The target is a tail assembly chaperone: MGERRSFALNKTPHVADLGDVELKFQPEVMGDEFLEGYVNLQEAYKGLSGGGGNDGAGMDLGQAAGIIRELRSFLCNLLIPESKAVFSRFVVLKGGKETGAYLTREEADSAVEGVKGATVRDESLQLPLRVLMEILEWIATLYGGDARPTGSSTASSSPSRRGTRRGTATSASKG

The starting design is a 65-residue minibinder: RLPIKFKSPGPDETWKEAMQVYEDQDKEIFRIFKEEGVEDEDLLYLVILMAFIIIMSEYYQAANQ

Modelled complex:
């Protein structure tokens, strides 16, 4: 007979309420995946932050658009599937009629390759950079609150924390 | 080249300390760019976003090493 042992995992998504839209983020994310995302972002912008002599100077709108696109990709990877489809949506049109929808422009571009009269429309959720940045900061508190392996889980019962779900409101993660 | 250097959290820094480092740099970067006459708010937030990414990346690397 094999042994069975249960491990409690948070199953409640974290919700960003944007008014008419809710974006739901994965309840838990692998620590190495989260770290890799930040490292990739840092490497993409290393030259702009002073990696050889020029910090932030000379950035143009093309580089700015690239940075925003990478931030959106990072956030999208952390969303649950239903919210990914809201956040990142690239629609294929043929004759003005929607014939497909994809999570990435690359997939949509592939779908129209060689198809006469087909085009791609970006229908992704548009948010100001300030809002995207505020979401990123909030997300970091959710997954990075105690990143040490021996982290003090006693803080999980902290009575005044406001960076989490509303207290024990849902109780989904703690019966 | 920015007149300030990004300060990274140390390996023993807590999450709160890492966020404080970010907040201190955010205000300083905003102040410097305003003094230099930068009026493009998106560019300003992009620079601040880069500082945040760098600080958090170093924090997570230190915490997971």
């Amino acid at each position: 007979m094999g042994e069975r042992r249960s491990f409690a995992l948070n199953k409640t998504p974290h919700v960003a309420d944007l008014g008419d839209v809710e974006l739901k983020f994965q309840p838990e994310v692998m620590g190495d995946e989260f770290l890799e995302g930040y490292v990739n972002l840092q490497e993409a912008y290393k030259g702009l932050s002073g990696g050889g002599g020029n910090d932030g100077a000379g950035m143009d709108l093309g580089q700015a658009a690239g940075i925003i696109r990478e931030l959106r990709s990072f956030l999208c990877n952390l969303l649950i599937p239903e919210s990914k489809a809201v956040f990142s949506r690239f629609v294929v049109l043929k004759g003005g009629k929607e014939t497909g929808a994809y999570l990435t422009r690359e997939e949509a571009d592939s779908a129209v390759e060689g198809v006469k009269g087909a085009t791609v429309r970006d229908e992704s959720l548009q948010l100001p950079l300030r809002v995207l940045m505020e979401i990123l900061e909030w997300i970091a508190t959710l997954y990075g609150g105690d990143a040490r392996p021996t982290g003090s889980s006693t803080a999980s019962s902290s009575p005044s924390r406001r960076g989490t779900r509303r207290g024990t409101a849902t109780s989904a993660s703690k019966g | 080249r920015l007149p300030i250097k990004f300060k990274s959290p140390g390996p023993d820094e807590t999450w709160k300390e890492a966020m404080q480092v970010y907040e201190d740099q955010d205000k300083e970067i905003f102040r410097i760019f305003k003094e230099e006459g930068v009026e493009d708010e998106d560019l300003l937030y992009l620079v601040i976003l880069m500082a945040f990414i760098i600080i958090m990346s170093e924090y997570y690397q230190a915490a997971n090493q």

The site is mostly helical. The binder's second helix lies against a largely hydrophobic target surface that includes Y38, L41, I67, L71 and M133, while its first helix meets the target from M133 through E137 to G145. Every structure and every change in binding described here is computed rather than measured. Each variant is compared with its parent, the best design so far.

Binder F6, in the N-terminal loop, has no lasting contact with the target. Does F6Y make the binder less effective? Yes, it is predicted to be less effective, and F6 stays. The variant cannot be placed on the target with confidence, so contacts offer no explanation.

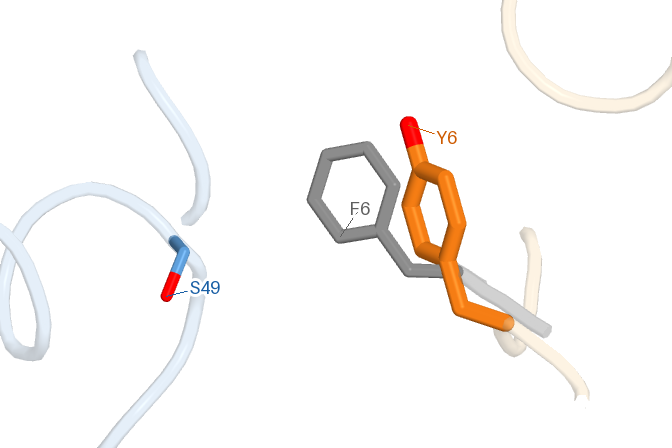
F6Y overlaid on the parent's pose near target S49, with the old side chain gray, the new one orange and target residues blue. Dashes in these pictures mark polar contacts in a single prediction; a bond that most other predictions lack is treated as absent in the text.

In the first helix, binder W15 rests on target A140, G144 and G145. Is W15F a stronger binder? Yes, it is modelled as stronger and becomes the parent. Phenylalanine touches the same residues, but the pose shifts: binder F6 reaches target N54 and G56, with a backbone hydrogen bond to N54, while binder L46 leaves target I68. The smaller ring may let the binder settle more comfortably.

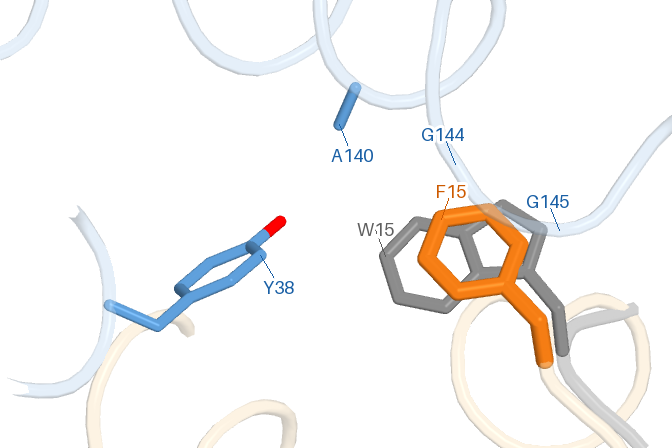
W15F beside target Y38, A140, G144 and G145, with the old binder overlaid on the new pose.

Further along that helix, binder D26 sits near another negative charge, target E137. What does D26K do to binding? Predicted binding improves, and the replacement is kept. Lysine forms a salt bridge with target E137. Turning repulsion into attraction probably outweighs the loosening of binder F6, which loses its backbone hydrogen bond.

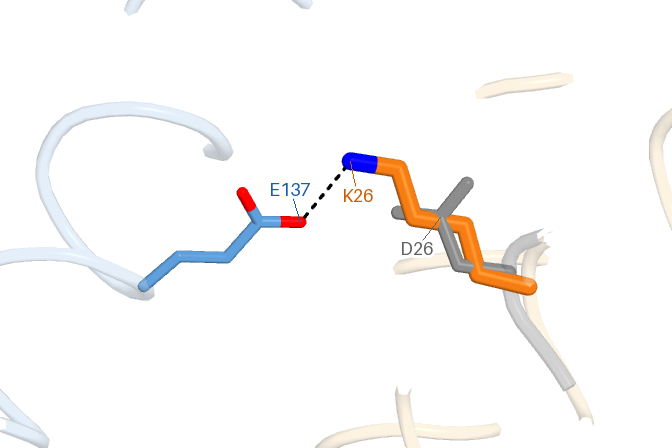
D26K beside target E137.

Binder Y59, in the second helix, leans on target R148. Should Y59F bind worse than the parent? No, it is expected to bind about the same, and the parent stays. The contact with target R148 fades, while binder Y60 gains a hydrogen bond to the backbone of target G144, perhaps compensating.

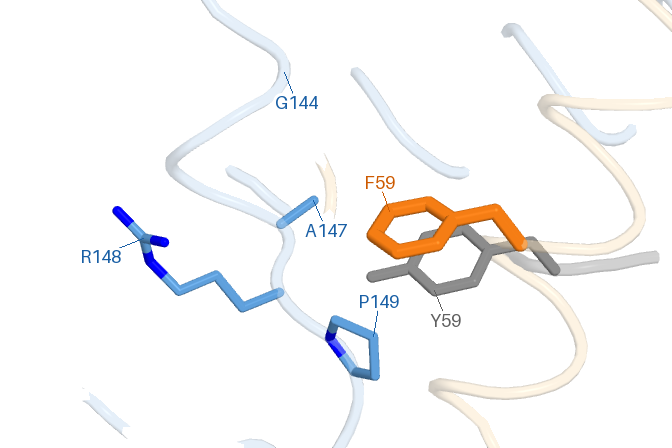
Y59F near target G144, A147, R148 and P149.

Binder V47, also in the second helix, makes no consistent target contact. How does binding shift, if at all, with V47Y? It shifts upward in the prediction, making this the new parent. Tyrosine lies against target G56 and hydrogen-bonds to its backbone, and binder F6 regains its backbone bond with target N54. The longer side chain seems to bridge a gap and steady the target loop.

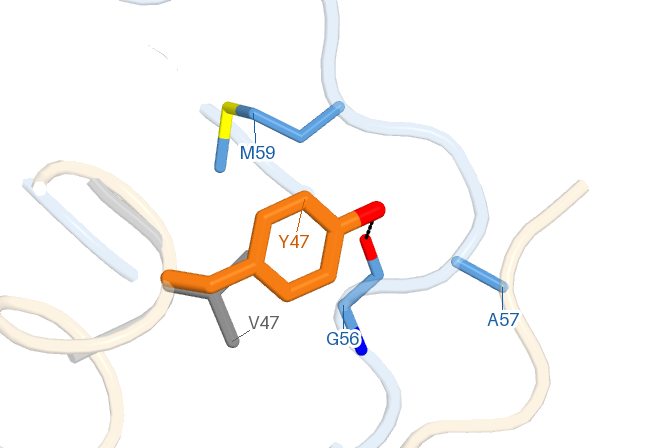
V47Y near target G56, A57 and M59.

At the binder's tip, R1 touches target A57 and G58 and hydrogen-bonds to the A57 backbone. Is R1Q predicted to bind more strongly? No, it appears comparable and is not kept. Glutamine only grazes target A57, suggesting that the arginine's contacts contribute little.

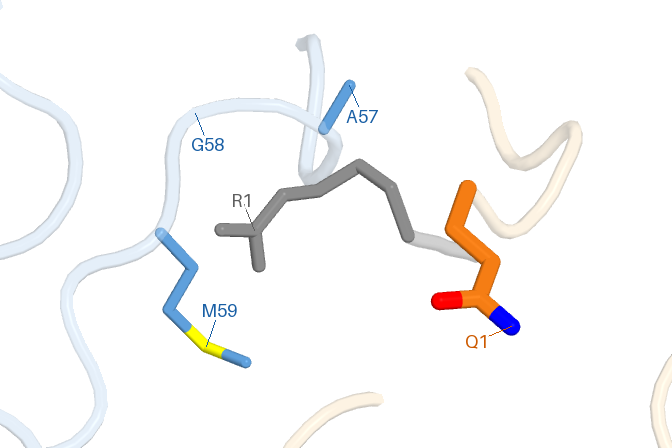
R1Q near target A57, G58 and M59.

Binder I53, in the second helix, nestles against target L41, Q42 and I67. Does I53L render the binder less effective? Yes, the computed binding is weaker, so isoleucine stays. Leucine keeps target L41 but trades Q42 and I67 for Y38 and Y45, and the hydrogen bonds of binder S57 rearrange. Since both side chains are hydrophobic and equal in size, branching is the likely difference.

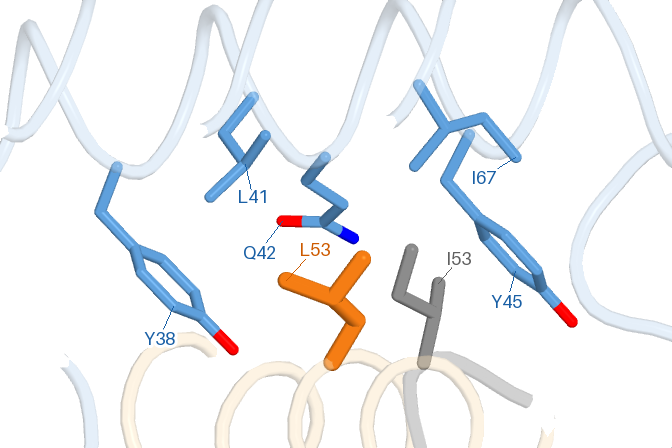
I53L among target Y38, L41, Q42, Y45 and I67.

Binder R1 still lies against target A57 and G58. Is the R1H variant a stronger binder? No, it is predicted to bind about as well, and arginine remains. Histidine holds no lasting target contact, which again suggests that this terminal position matters little.

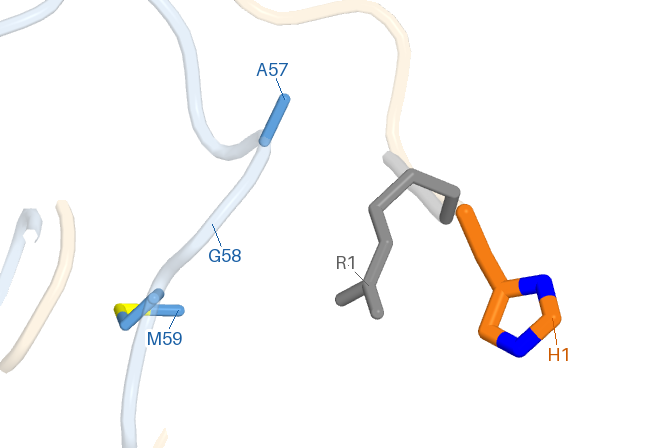
R1H near target A57, G58 and M59.

In the current parent, binder F15 covers target G144 and G145. What is the outcome of F15S? Modelled binding is impaired, and F15 stays. Serine hydrogen-bonds to the backbone of target G144, but the ring's packing is gone, as is a bond from binder S57 to the backbone of target Y38. Glycines leave an open patch that a ring probably covers better than a small polar group.

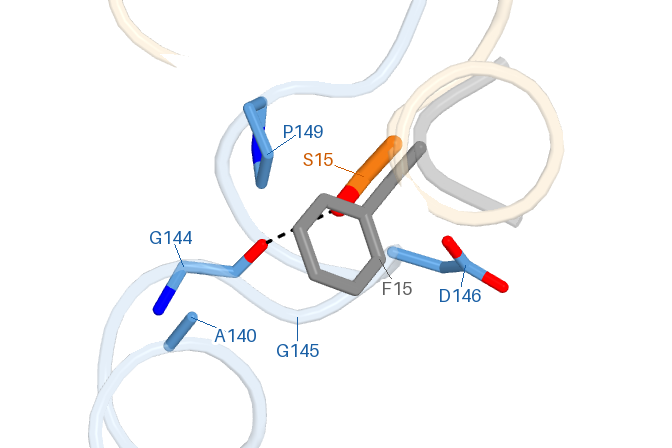
F15S near target A140, G144, G145, D146 and P149.

Binder L49, in the second helix, presses against target L71 and M133. Should L49Y bind worse than the parent? Yes, it is expected to bind worse and is dropped. Tyrosine keeps those contacts and adds target I67, but binder I53 loses that same residue and binder R1 leaves target A57. A bulky ring with a polar tip may crowd this hydrophobic spot.

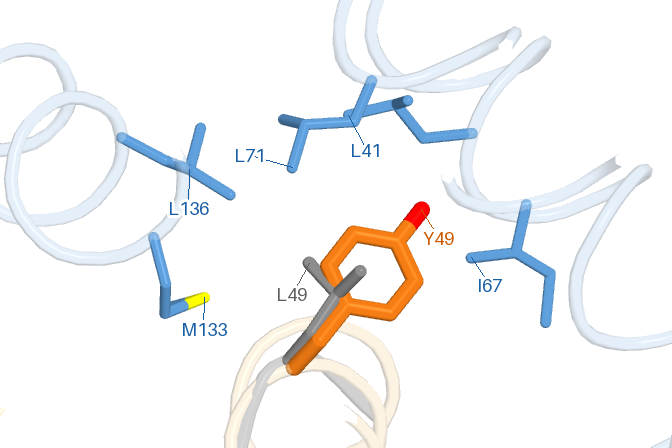
L49Y among target L41, I67, L71, M133 and L136.

Early in the second helix, binder D42 just brushes target L61 and L129. Does D42L shift binding either way? The prediction shows no real shift, so the parent stands. Leucine settles on target L129, but binder E41 loses target R130 and binder R1 loses target A57. Gains and losses may cancel.

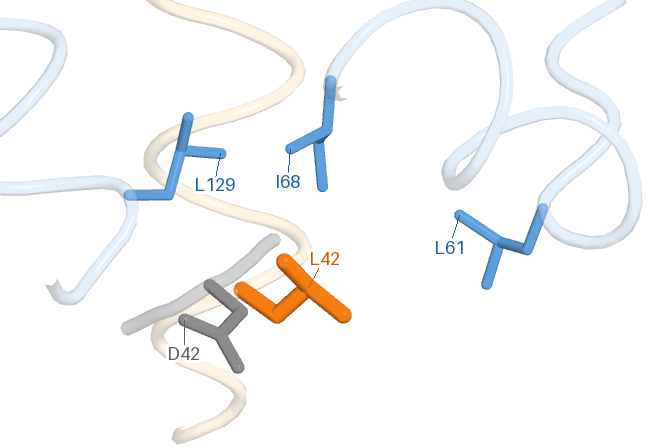
D42L near target L61, I68 and L129.

Back in the first helix, the ring of binder F15 lies over target G144 and G145. Is F15D predicted to bind more strongly? No, it appears to bind more weakly and is set aside. Aspartate touches target G144 and hydrogen-bonds to the G145 backbone, while binder F6 lets go of target N54. As with serine, a hydrogen bond seems a poor substitute for the ring, and partly burying a charge may add a cost.

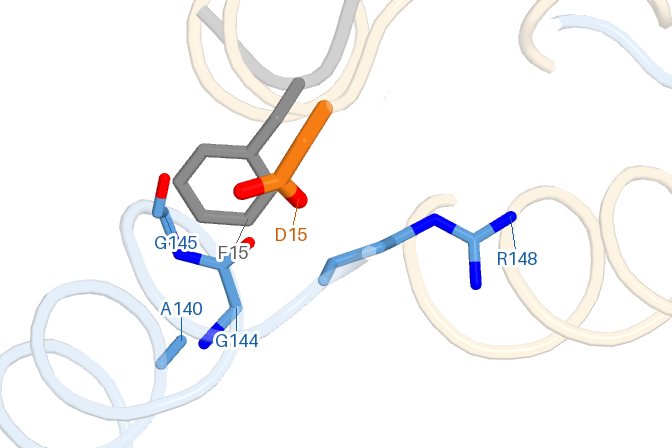
F15D near target A140, G144, G145 and R148.

Binder L46, in the second helix, contacts target M59 and A64. Does L46F make the binder less effective? No, it is modelled as about equally effective, and leucine stays. Phenylalanine also reaches target I67, but binder I53 loses target I67 and Q42. The larger side chain seems merely to redistribute the packing.

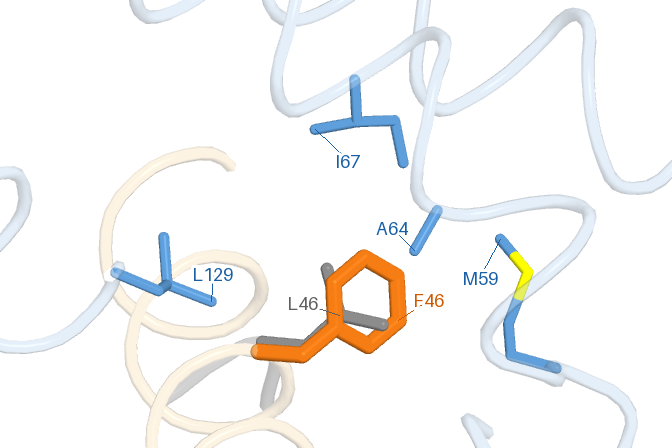
L46F among target M59, A64, I67 and L129.

Binder F6 now lies along target N54, D55 and G56, bonded backbone to backbone with N54. On this parent, is F6Y a stronger binder? No, it is predicted to be weaker, and F6 is retained. Tyrosine only skims target G56, and binder R1 and S57 lose hydrogen bonds to the target backbone. The added hydroxyl may be hard to accommodate where the loops meet, though it also hurt when F6 had no regular partner, so an effect on the binder's own loop is possible.

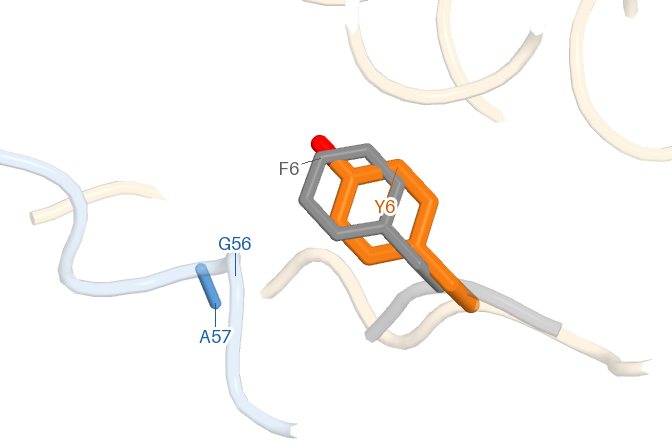
F6Y near target G56 and A57, with the old binder overlaid on the new pose.

Binder I48, in the second helix, sits against target M133. How does I48F affect binding? Computed binding is impaired, and the parent is unchanged. Despite its size, phenylalanine hardly reaches target M133, and binder S57 loses its bond to the backbone of target Y38. The rigid ring probably cannot fit where isoleucine does.

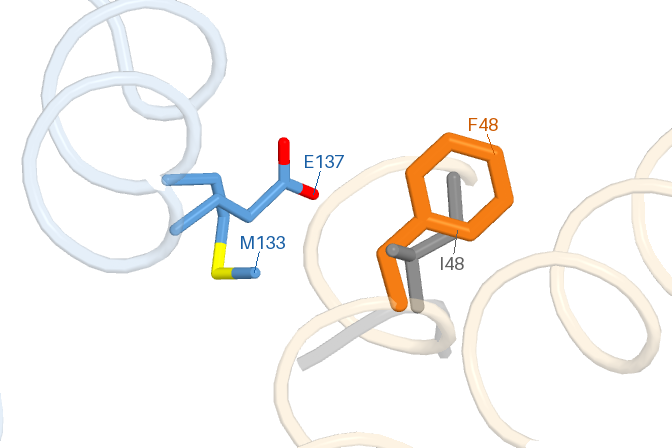
I48F beside target M133 and E137.

Binder I54, further along the same helix, touches target Y45 and N54. Should I54Y bind worse than the parent? No, it is expected to bind better and is carried forward. Tyrosine keeps both contacts and adds target G53. Binder I4 gains a backbone hydrogen bond with target G56, and binder F6 meets target Y45. A closer fit between the loops likely outweighs the hydrogen bonds lost by binder S57 and Q61.

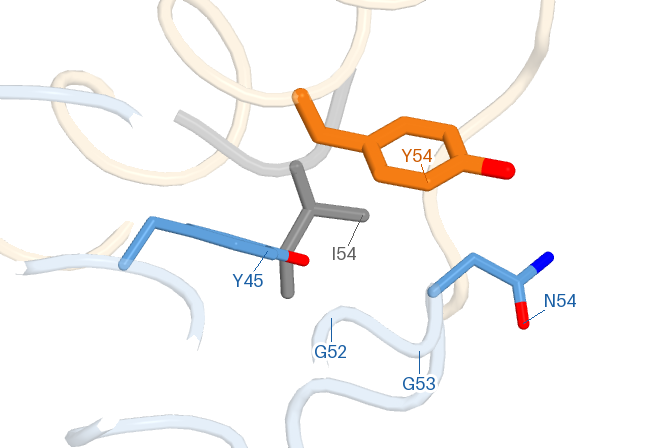
I54Y beside target Y45, G52, G53 and N54.

The best design overall is W15F/D26K/V47Y/I54Y, predicted to bind far better than the start, with a confidently modelled interface: RLPIKFKSPGPDETFKEAMQVYEDQKKEIFRIFKEEGVEDEDLLYLYILMAFIYIMSEYYQAANQ

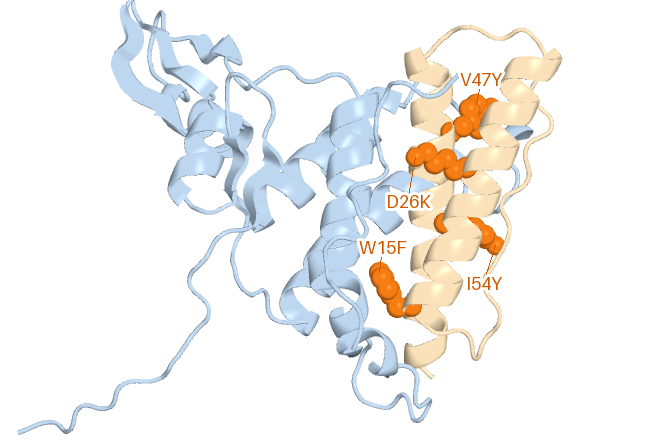
The final complex, with the target pale blue, the binder pale orange and side chains that differ from the start as orange spheres.

For this target, the predictions favor a closely fitted aliphatic core: binder I48, L49 and I53 against target L41, I67, L71 and M133. Binder Y22, F52 and Y60 add aromatic contacts around it, though no variant tests them. At the edges, the favored choices are phenylalanine at binder position 15 over target G144 and G145, a positive charge at binder position 26 facing target E137, and tyrosines at binder positions 47 and 54 reaching the target stretch from G53 to G56. The binder's N-terminal loop, with F6, pairs with that stretch through backbone hydrogen bonds.

On the binder, the predictions argue against the larger rings tried at 48 and 49, leucine at 53, tyrosine at 6 and a negative charge at 26. At 15, both tryptophan and small polar or acidic side chains fall short of phenylalanine. Positions 1, 42, 46 and 59 tolerate the replacements tried, with no clear predicted gain.